User: The target is a barstar family protein from Brevundimonas sp.

Target sequence: MPLRLEIESGKIDGLEDVHDLVAELPGLPIWFGRNLDALSELAYFVKEPLDIVLINSSALERRLGRRDYKALMSTLEDIRDSPNDDPNWQPVTLTLTPLRR

Starting minibinder: PPKPEEMTPEQRAIFERRKAKVMKMVNSQSEAFEGTPFLEQDAKEVARRLDEAGLLDLKELADIAIEVMHEMYAKLQEAKARQ

Structure prediction before any mutation:
Amino acid sequence: MPLRLEIESGKIDGLEDVHDLVAELPGLPIWFGRNLDALSELAYFVKEPLDIVLINSSALERRLGRRDYKALMSTLEDIRDSPNDDPNWQPVTLTLTPLRR
Amino acid sequence: PPKPEEMTPEQRAIFERRKAKVMKMVNSQSEAFEGTPFLEQDAKEVARRLDEAGLLDLKELADIAIEVMHEMYAKLQEAKARQ
Repeated sequence: MPLRLEIESGKIDGLEDVHDLVAELPGLPIWFGRNLDALSELAYFVKEPLDIVLINSSALERRLGRRDYKALMSTLEDIRDSPNDDPNWQPVTLTLTPLRR
Repeated sequence: PPKPEEMTPEQRAIFERRKAKVMKMVNSQSEAFEGTPFLEQDAKEVARRLDEAGLLDLKELADIAIEVMHEMYAKLQEAKARQ
């Protein structure tokens, strides 16, 4: 079964909350970096397919501010796309649910 | 898996591209070793271990690099514990 990284916008008050969620993923090294550069390489560190789900994603920009929101979204897209040129390495999906209903 | 000296030019290109991707991942963790800088010489040792392995598979190369970083982290923790 895929691993799930669920980012619920109502529970996010800053990037540290996102890093807290990432740190809960099973099998991640204890030394895994708590910064966006390290996070962008997450696909190398998971042993199972990973589903990243942003719940109420249209509210996330308000919770983080524009700068952090853009940086996080760019990072999540990098996770999804890295390392996509290996046909046996497609472990990450990114799903946005703009409104929680 | 072929050793570096046994690789065709095409295999060498694949290896170098995949090694470069793995080294980018290694360097992205450099500030994150719990506030201890990952030194340039540590990255060079990871690169040396990848060259020694000479594997073409991206996942296998990444796994080697992560294992070497585990070793480096463990040595750092042992050194801190003795201070």

Reply: All structures and effects on binding here are computed rather than measured.

User: The first round is L58I/I66L, in binder helix 3. L58 rests against the target's Y44, and I66 against its W31 and F45. Statement: this pair would impair recognition of the target. True?

Reply: Not true; predicted recognition stays about steady. I58 shifts to the target's D86 and W89, while L66 keeps only F45. Exchanging similarly sized hydrophobic side chains seems tolerable here. The starting design remains the baseline.

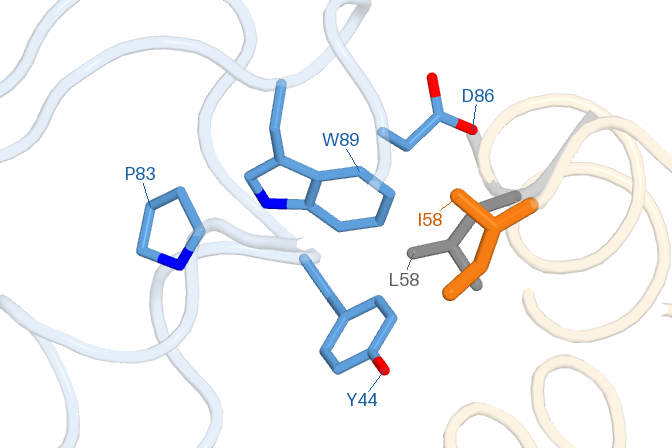
L58I beside target Y44, D86 and W89, with the old side chain gray, the new one orange and target residues blue. Each close-up shows one of several predicted models, with close polar atoms joined by dashes; some don't hold up in repeat predictions, and the text doesn't count them.

User: K21, in binder helix 1, forms a salt bridge with target D85, while the binder's loop residue E34 has no steady contact. What's the verdict on K21S/E34H?

Reply: Unfavourable, with much weaker predicted binding. The binder sits differently, with S21 hydrogen-bonding to target E41 and touching Y44. H34 makes no lasting contact. The altered pose may be the cost, but neither edit can be singled out.

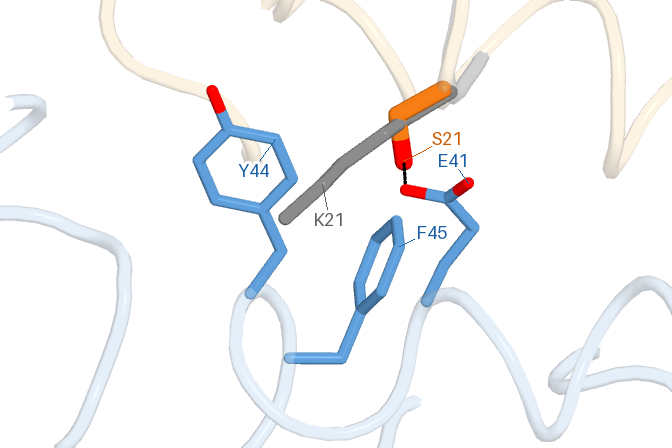
K21S near target E41, Y44 and F45, with the old binder laid onto the new pose.

User: K24, in helix 1, forms a salt bridge with target E41. Were the binder to carry K24H, how would it fare?

Reply: Likely far worse than the baseline. No reliable bound arrangement emerges. Histidine is shorter than lysine and mostly uncharged, so it probably cannot sustain the bridge.

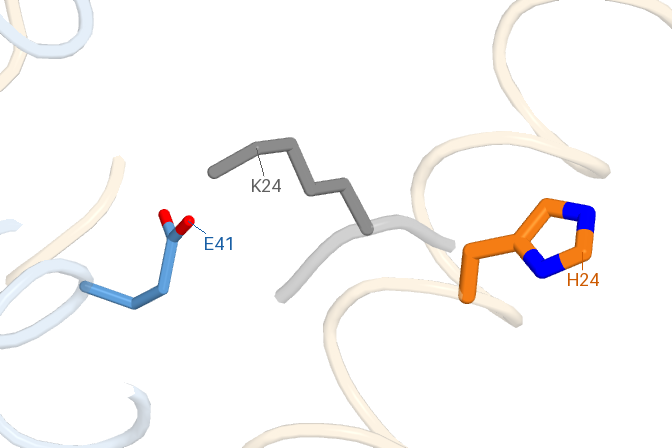
K24H beside target E41, with the variant laid onto the earlier pose.

User: Binder K21 pairs with target D85, and D42, in binder helix 2, has no steady partner on the target. Could K21H/D42M give a tighter hold?

Reply: Yes, a tighter hold is predicted, and this becomes the baseline. H21 only grazes target Y44, M42 stays off the interface, and binder E31 gains a hydrogen bond to target N35. The lysine's bridge therefore looks dispensable, though the contacts do not reveal which edit helps.

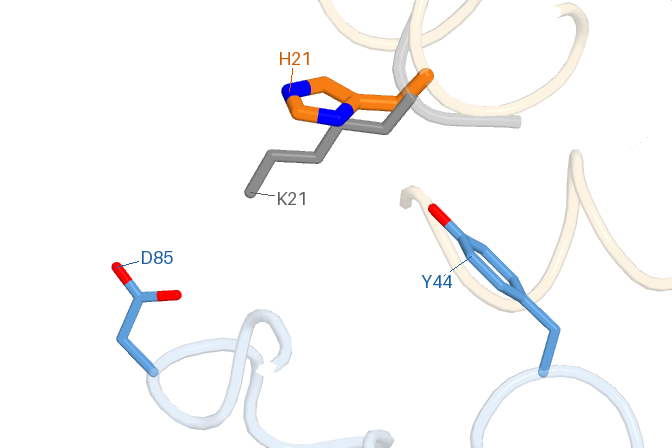
K21H with target Y44 and D85.

User: In binder helix 3, L58 now lies against target Y44 and W89, and Y73 against target I30 and W31. Briefly: L58N/Y73F and binding?

Reply: Predicted to impair it severely. The binder cannot be placed with confidence. Asparagine brings a polar amide to an aromatic patch, and phenylalanine lacks tyrosine's hydroxyl; either could be responsible.

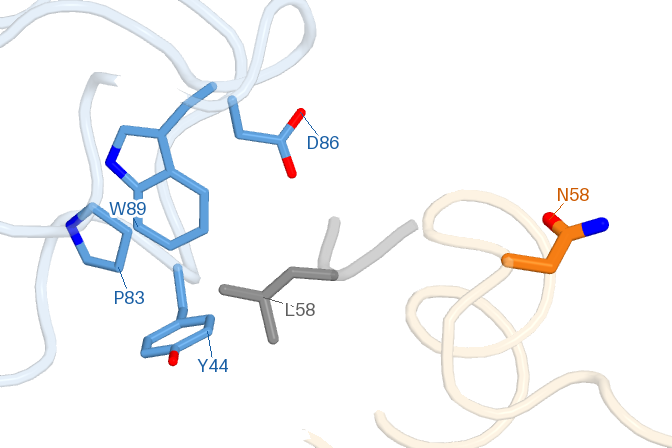
L58N overlaid on the earlier pose, near target Y44, D86 and W89.

User: Take L58F alone, replacing that same leucine against target Y44 and W89. Is it an improvement or a regression over the baseline?

Reply: A predicted regression. F58 keeps target W89 but loses Y44. Isoleucine also lost Y44 in a tolerated pair, so the trouble may lie in the ring's bulk and shape more than in that missing contact.

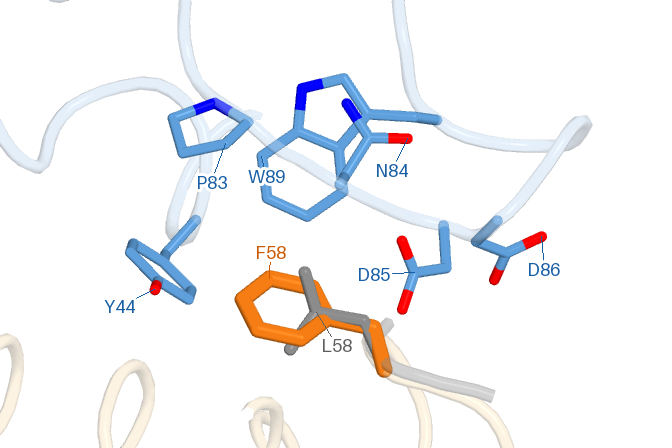
L58F among target Y44, P83, D86 and W89.

User: M69, in binder helix 3, nestles against target W31 and F45. Statement: M69Y would impair recognition. True?

Reply: True, recognition is expected to suffer badly, and no dependable pose is found. Flexible methionine can mould itself around the target's rings, whereas a broad, rigid tyrosine may not fit.

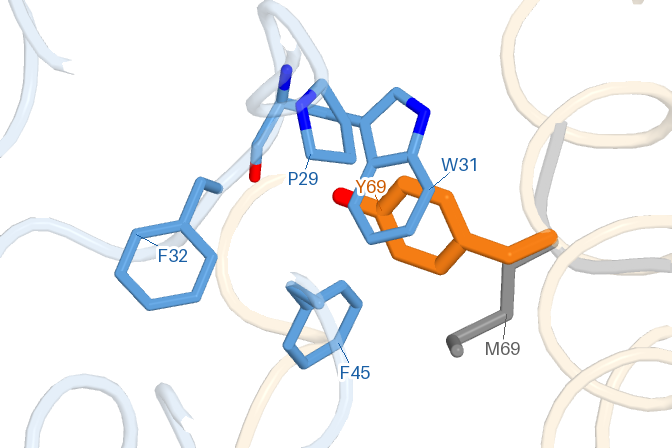
M69Y overlaid on the earlier pose, near target W31, F32 and F45.

User: S28, in binder helix 1, brushes target N35, D37, A38 and E41, while binder Y73 covers target I30 and W31. What's the verdict on S28F/Y73E?

Reply: Unfavourable, with far weaker computed binding. F28 presses on target D37 and E41, and E73 retains only W31. An oily ring now faces acids while an acid faces a hydrophobic patch, and both are plausible mismatches.

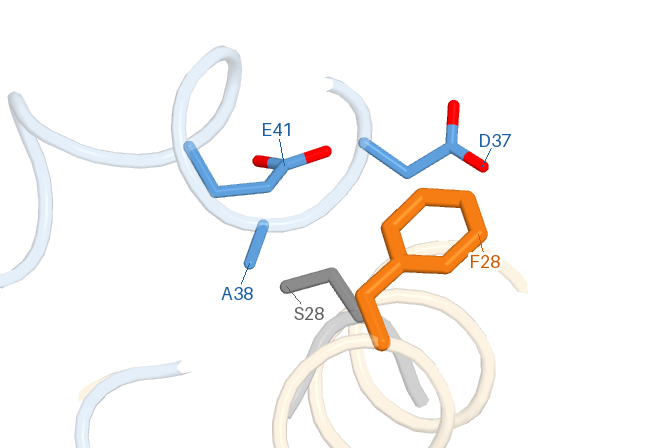
S28F with target D37, A38 and E41.

User: The binder's A43, in helix 2, makes no steady target contact. How would A43L fare against the baseline?

Reply: Likely better, and it joins K21H/D42M in the new baseline. L43 has no steady target contact either, so direct interactions do not explain the gain. The larger side chain might improve packing within the binder and steady its helices.

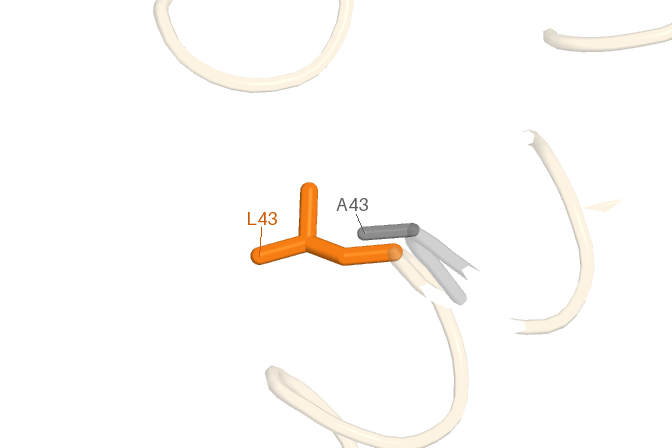
A43L, with no target residue close enough to draw.

User: Binder K24 bridges to target E41. Q29, also in helix 1, sits among target W31, F32, A38 and F45 and hydrogen-bonds to the backbone of G33 and A38. Could K24Y/Q29M tighten the hold?

Reply: No, the modelled hold is far looser. Y24 trades the salt bridge for a hydrogen bond to target D37. M29 keeps the packing but lacks the amide that bonded to the backbone. Nearby contacts also shift: binder H21 gains a bond to target E41, while binder E31 loses its bond to N35. Losing the original polar anchors probably matters, though each edit's share is unknown.

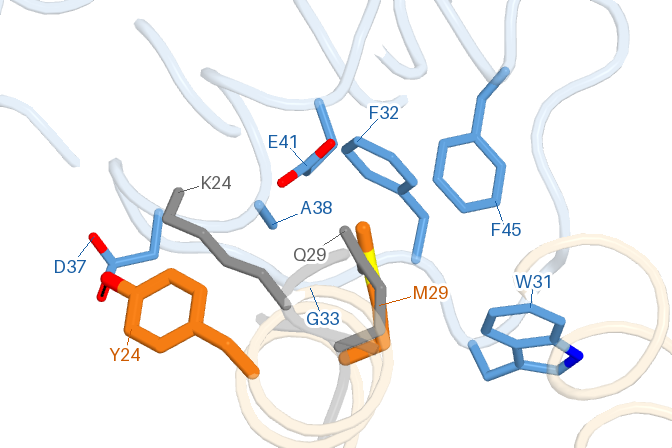
K24Y/Q29M with target W31, G33, D37, A38 and E41.

User: Binder Y73 leans on target I30 and W31. Briefly: Y73E by itself and binding?

Reply: It greatly impairs predicted binding. E73 touches target W31 but loses I30, suggesting that a charged carboxylate is a poor substitute for a ring over this hydrophobic loop. This edit could account for the S28F/Y73E result, leaving the effect of S28F unresolved.

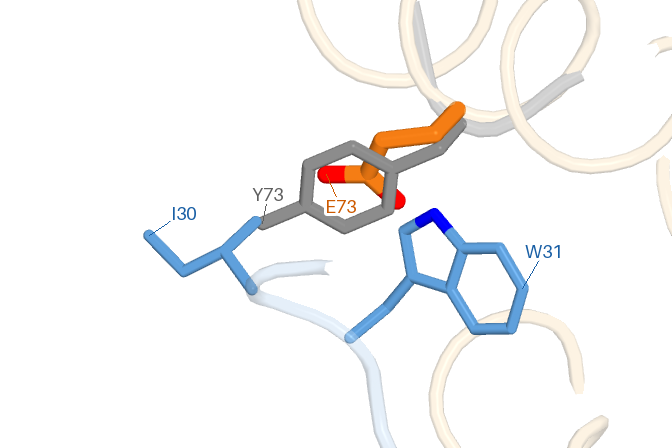
Y73E beside target I30 and W31.

User: In binder helix 1, M25 contacts target E41, Y44 and F45, and A32 just reaches target W31. Is M25Q/A32G an improvement or a regression?

Reply: A large predicted regression, with no trustworthy placement of the binder. Glutamine puts a polar group where methionine met aromatic rings, and glycine tends to destabilize helices. Either or both may contribute.

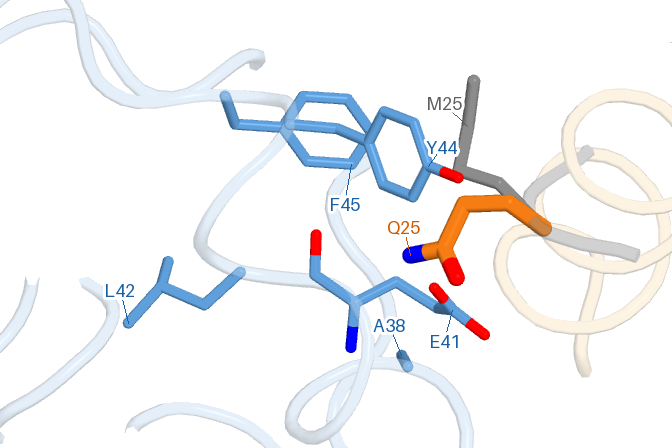
M25Q overlaid on the earlier pose, near target E41, Y44 and F45.

User: K59, in binder helix 3, lies along target Y44, N88 and W89, makes a backbone hydrogen bond to D86, and sits near the like-charged K47. Statement: K59Y would impair recognition. True?

Reply: True, predicted recognition is impaired. Y59 touches only target P87. Binder R17 and R18 pick up target D85, but binder D57 loses its bond to N88 and binder L58 leaves Y44. The ring probably fits poorly where the slender lysine lay, shifting this end of the interface.

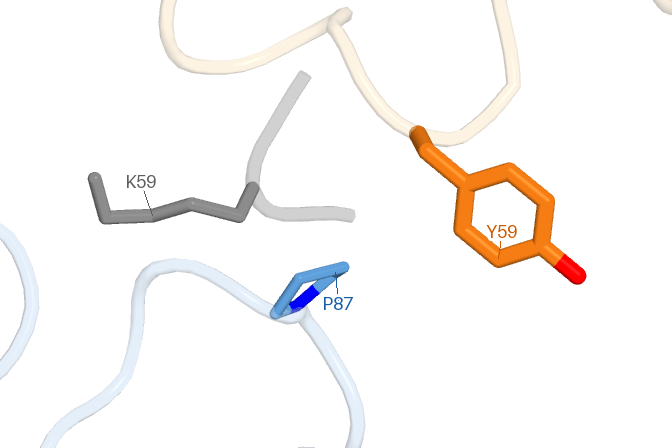
K59Y beside target P87, with the old binder laid onto the new pose.

User: Binder L58 touches target Y44 and W89 and bonds through its backbone to D86. A62, a turn along helix 3, also meets target Y44. What's the verdict on L58H/A62V?

Reply: Unfavourable, with much weaker binding expected. Neither new residue holds a steady contact, and binder K59 loses target W89. Histidine's polarity or valine's branched bulk may keep the helix from settling against the target.

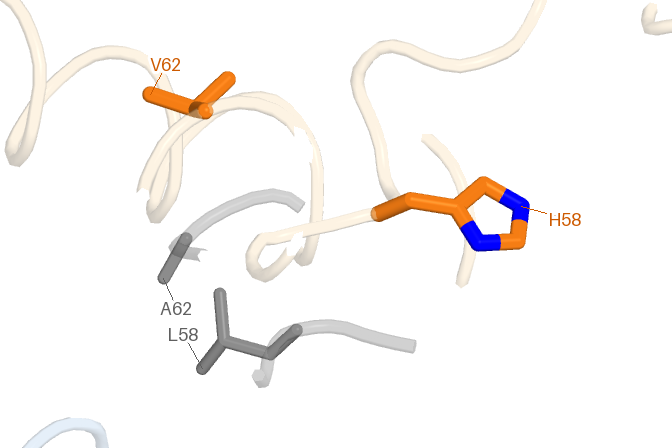
L58H/A62V with the old binder laid onto the new pose and no target residue near enough to draw.

User: The binder's loop residue D57 hydrogen-bonds to target N88 and touches the like-charged D86. Binder K59 lies on target Y44, N88 and W89, near K47. Were the binder to carry D57H/K59N, how would it fare?

Reply: Likely on par with the baseline, so the pair is not carried forward. H57 hydrogen-bonds to target D85, and N59 bonds to D86 while still touching W89. Binder R18 gains a salt bridge with target D85, but binder L58 loses W89 and its bond to D86. New bonds and relief from like charges may roughly offset the losses.

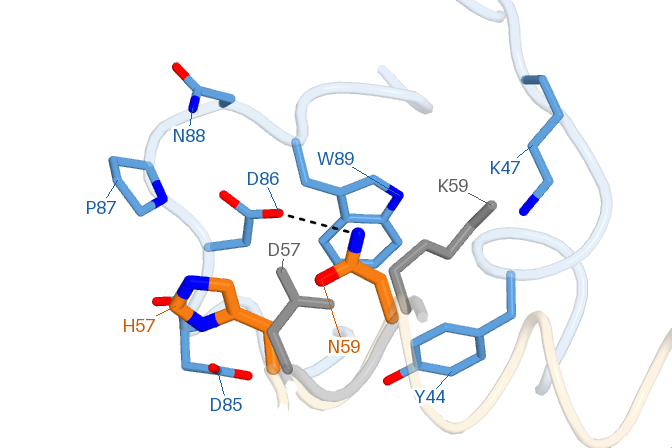
D57H/K59N with target K47, D85, D86, N88 and W89.

User: In binder helix 3, E60 has no steady contact and A62 abuts target Y44. Could E60K/A62Y give a tighter hold?

Reply: No, a much looser one is predicted. K60 stays unengaged, while Y62 reaches target Y44 and W89 and hydrogen-bonds to E41. However, binder K24 loses its bridge to E41, and binder M25 loses Y44. The tyrosine may win its contacts by displacing more valuable ones, although the charge reversal could also contribute.

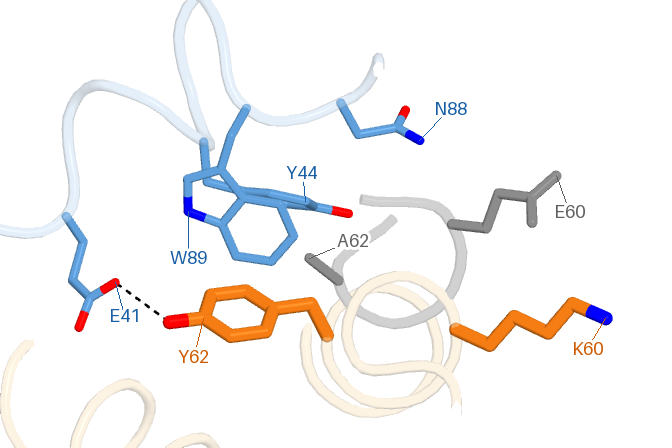
E60K/A62Y with target E41, Y44, N88 and W89.

User: In the baseline, binder K24 pairs with target E41. Briefly: K24F and binding?

Reply: It sharply impairs computed binding. F24 rests on target D37, with no charge to offer these acidic residues. Together with the histidine and tyrosine variants, this suggests that the position needs a long, positive side chain.

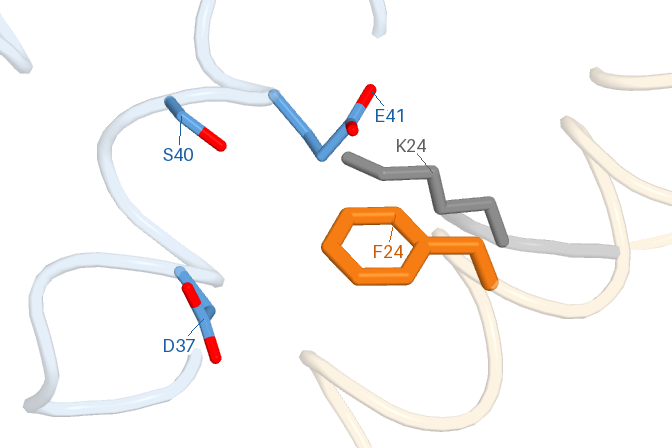
K24F near target D37, S40 and E41.

User: Binder M25 meets target E41, Y44 and F45, and binder I66 meets target W31 and F45. For binding, is M25S/I66E an improvement or a regression?

Reply: A major regression in the predictions, which settle on no convincing pose. Both edits remove hydrophobic cover from target F45, and glutamate would probably be costly to bury there. Their separate effects are unknown.

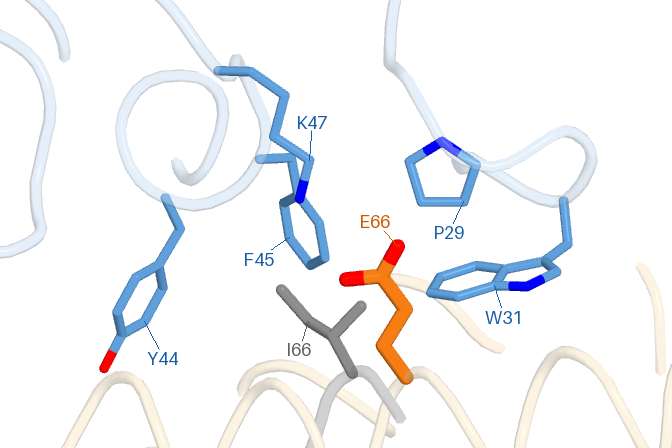
I66E near target W31, Y44, F45 and K47.

User: Binder I66 sits against target W31 and F45. H70, also in helix 3, touches target P29 and W31 and hydrogen-bonds to the latter. Statement: I66Y/H70F would impair recognition. True?

Reply: True, modelled recognition is heavily impaired. Y66 adds contact with target Y44, and F70 keeps the packing but loses the hydrogen bond. Binder K24 also loses target E41, and binder L58 loses Y44 and D86. Crowding at 66, the missing bond at 70, or both may be responsible.

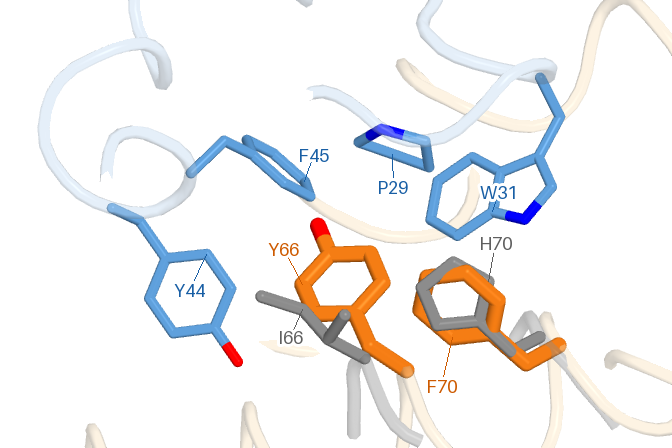
I66Y/H70F with target P29, W31, Y44 and F45.

User: Which design comes out best, and what does this target want from a binder?

Reply: The best carries K21H/D42M/A43L and is predicted to bind far better than the start, with a confidently modelled interface.

Its sequence: PPKPEEMTPEQRAIFERRKAHVMKMVNSQSEAFEGTPFLEQMLKEVARRLDEAGLLDLKELADIAIEVMHEMYAKLQEAKARQ

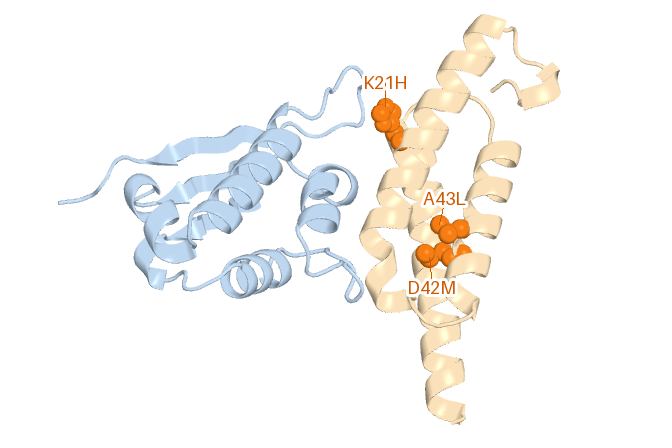
The final complex, with the target pale blue, the binder pale orange and the K21H/D42M/A43L side chains as orange spheres.

The predictions favor covering the target's aromatic W31, Y44, F45 and W89 with nonaromatic hydrophobic side chains from binder helices 1 and 3. That means methionine at 25 and 69, leucine or isoleucine at 58 and 66, and a small alanine at 62. Binder Y73 adds a ring over target I30 and W31.

Around this patch, they favor specific polar partners: binder K24 for target E41, binder Q29 for the backbone of target G33 and A38, and binder H70 for target W31. The evidence for 25, 29, 62, 66 and 70 comes only from paired edits, so it is less certain.

Binder positions 57 and 59 accept at least one other polar pairing. The gains come from edits at the rim or away from the target, which leave the central contacts intact. The predictions argue against rings at 24, 58, 59 or 69, extra bulk at 62, and polar or charged replacements for the side chains covering the aromatic patch.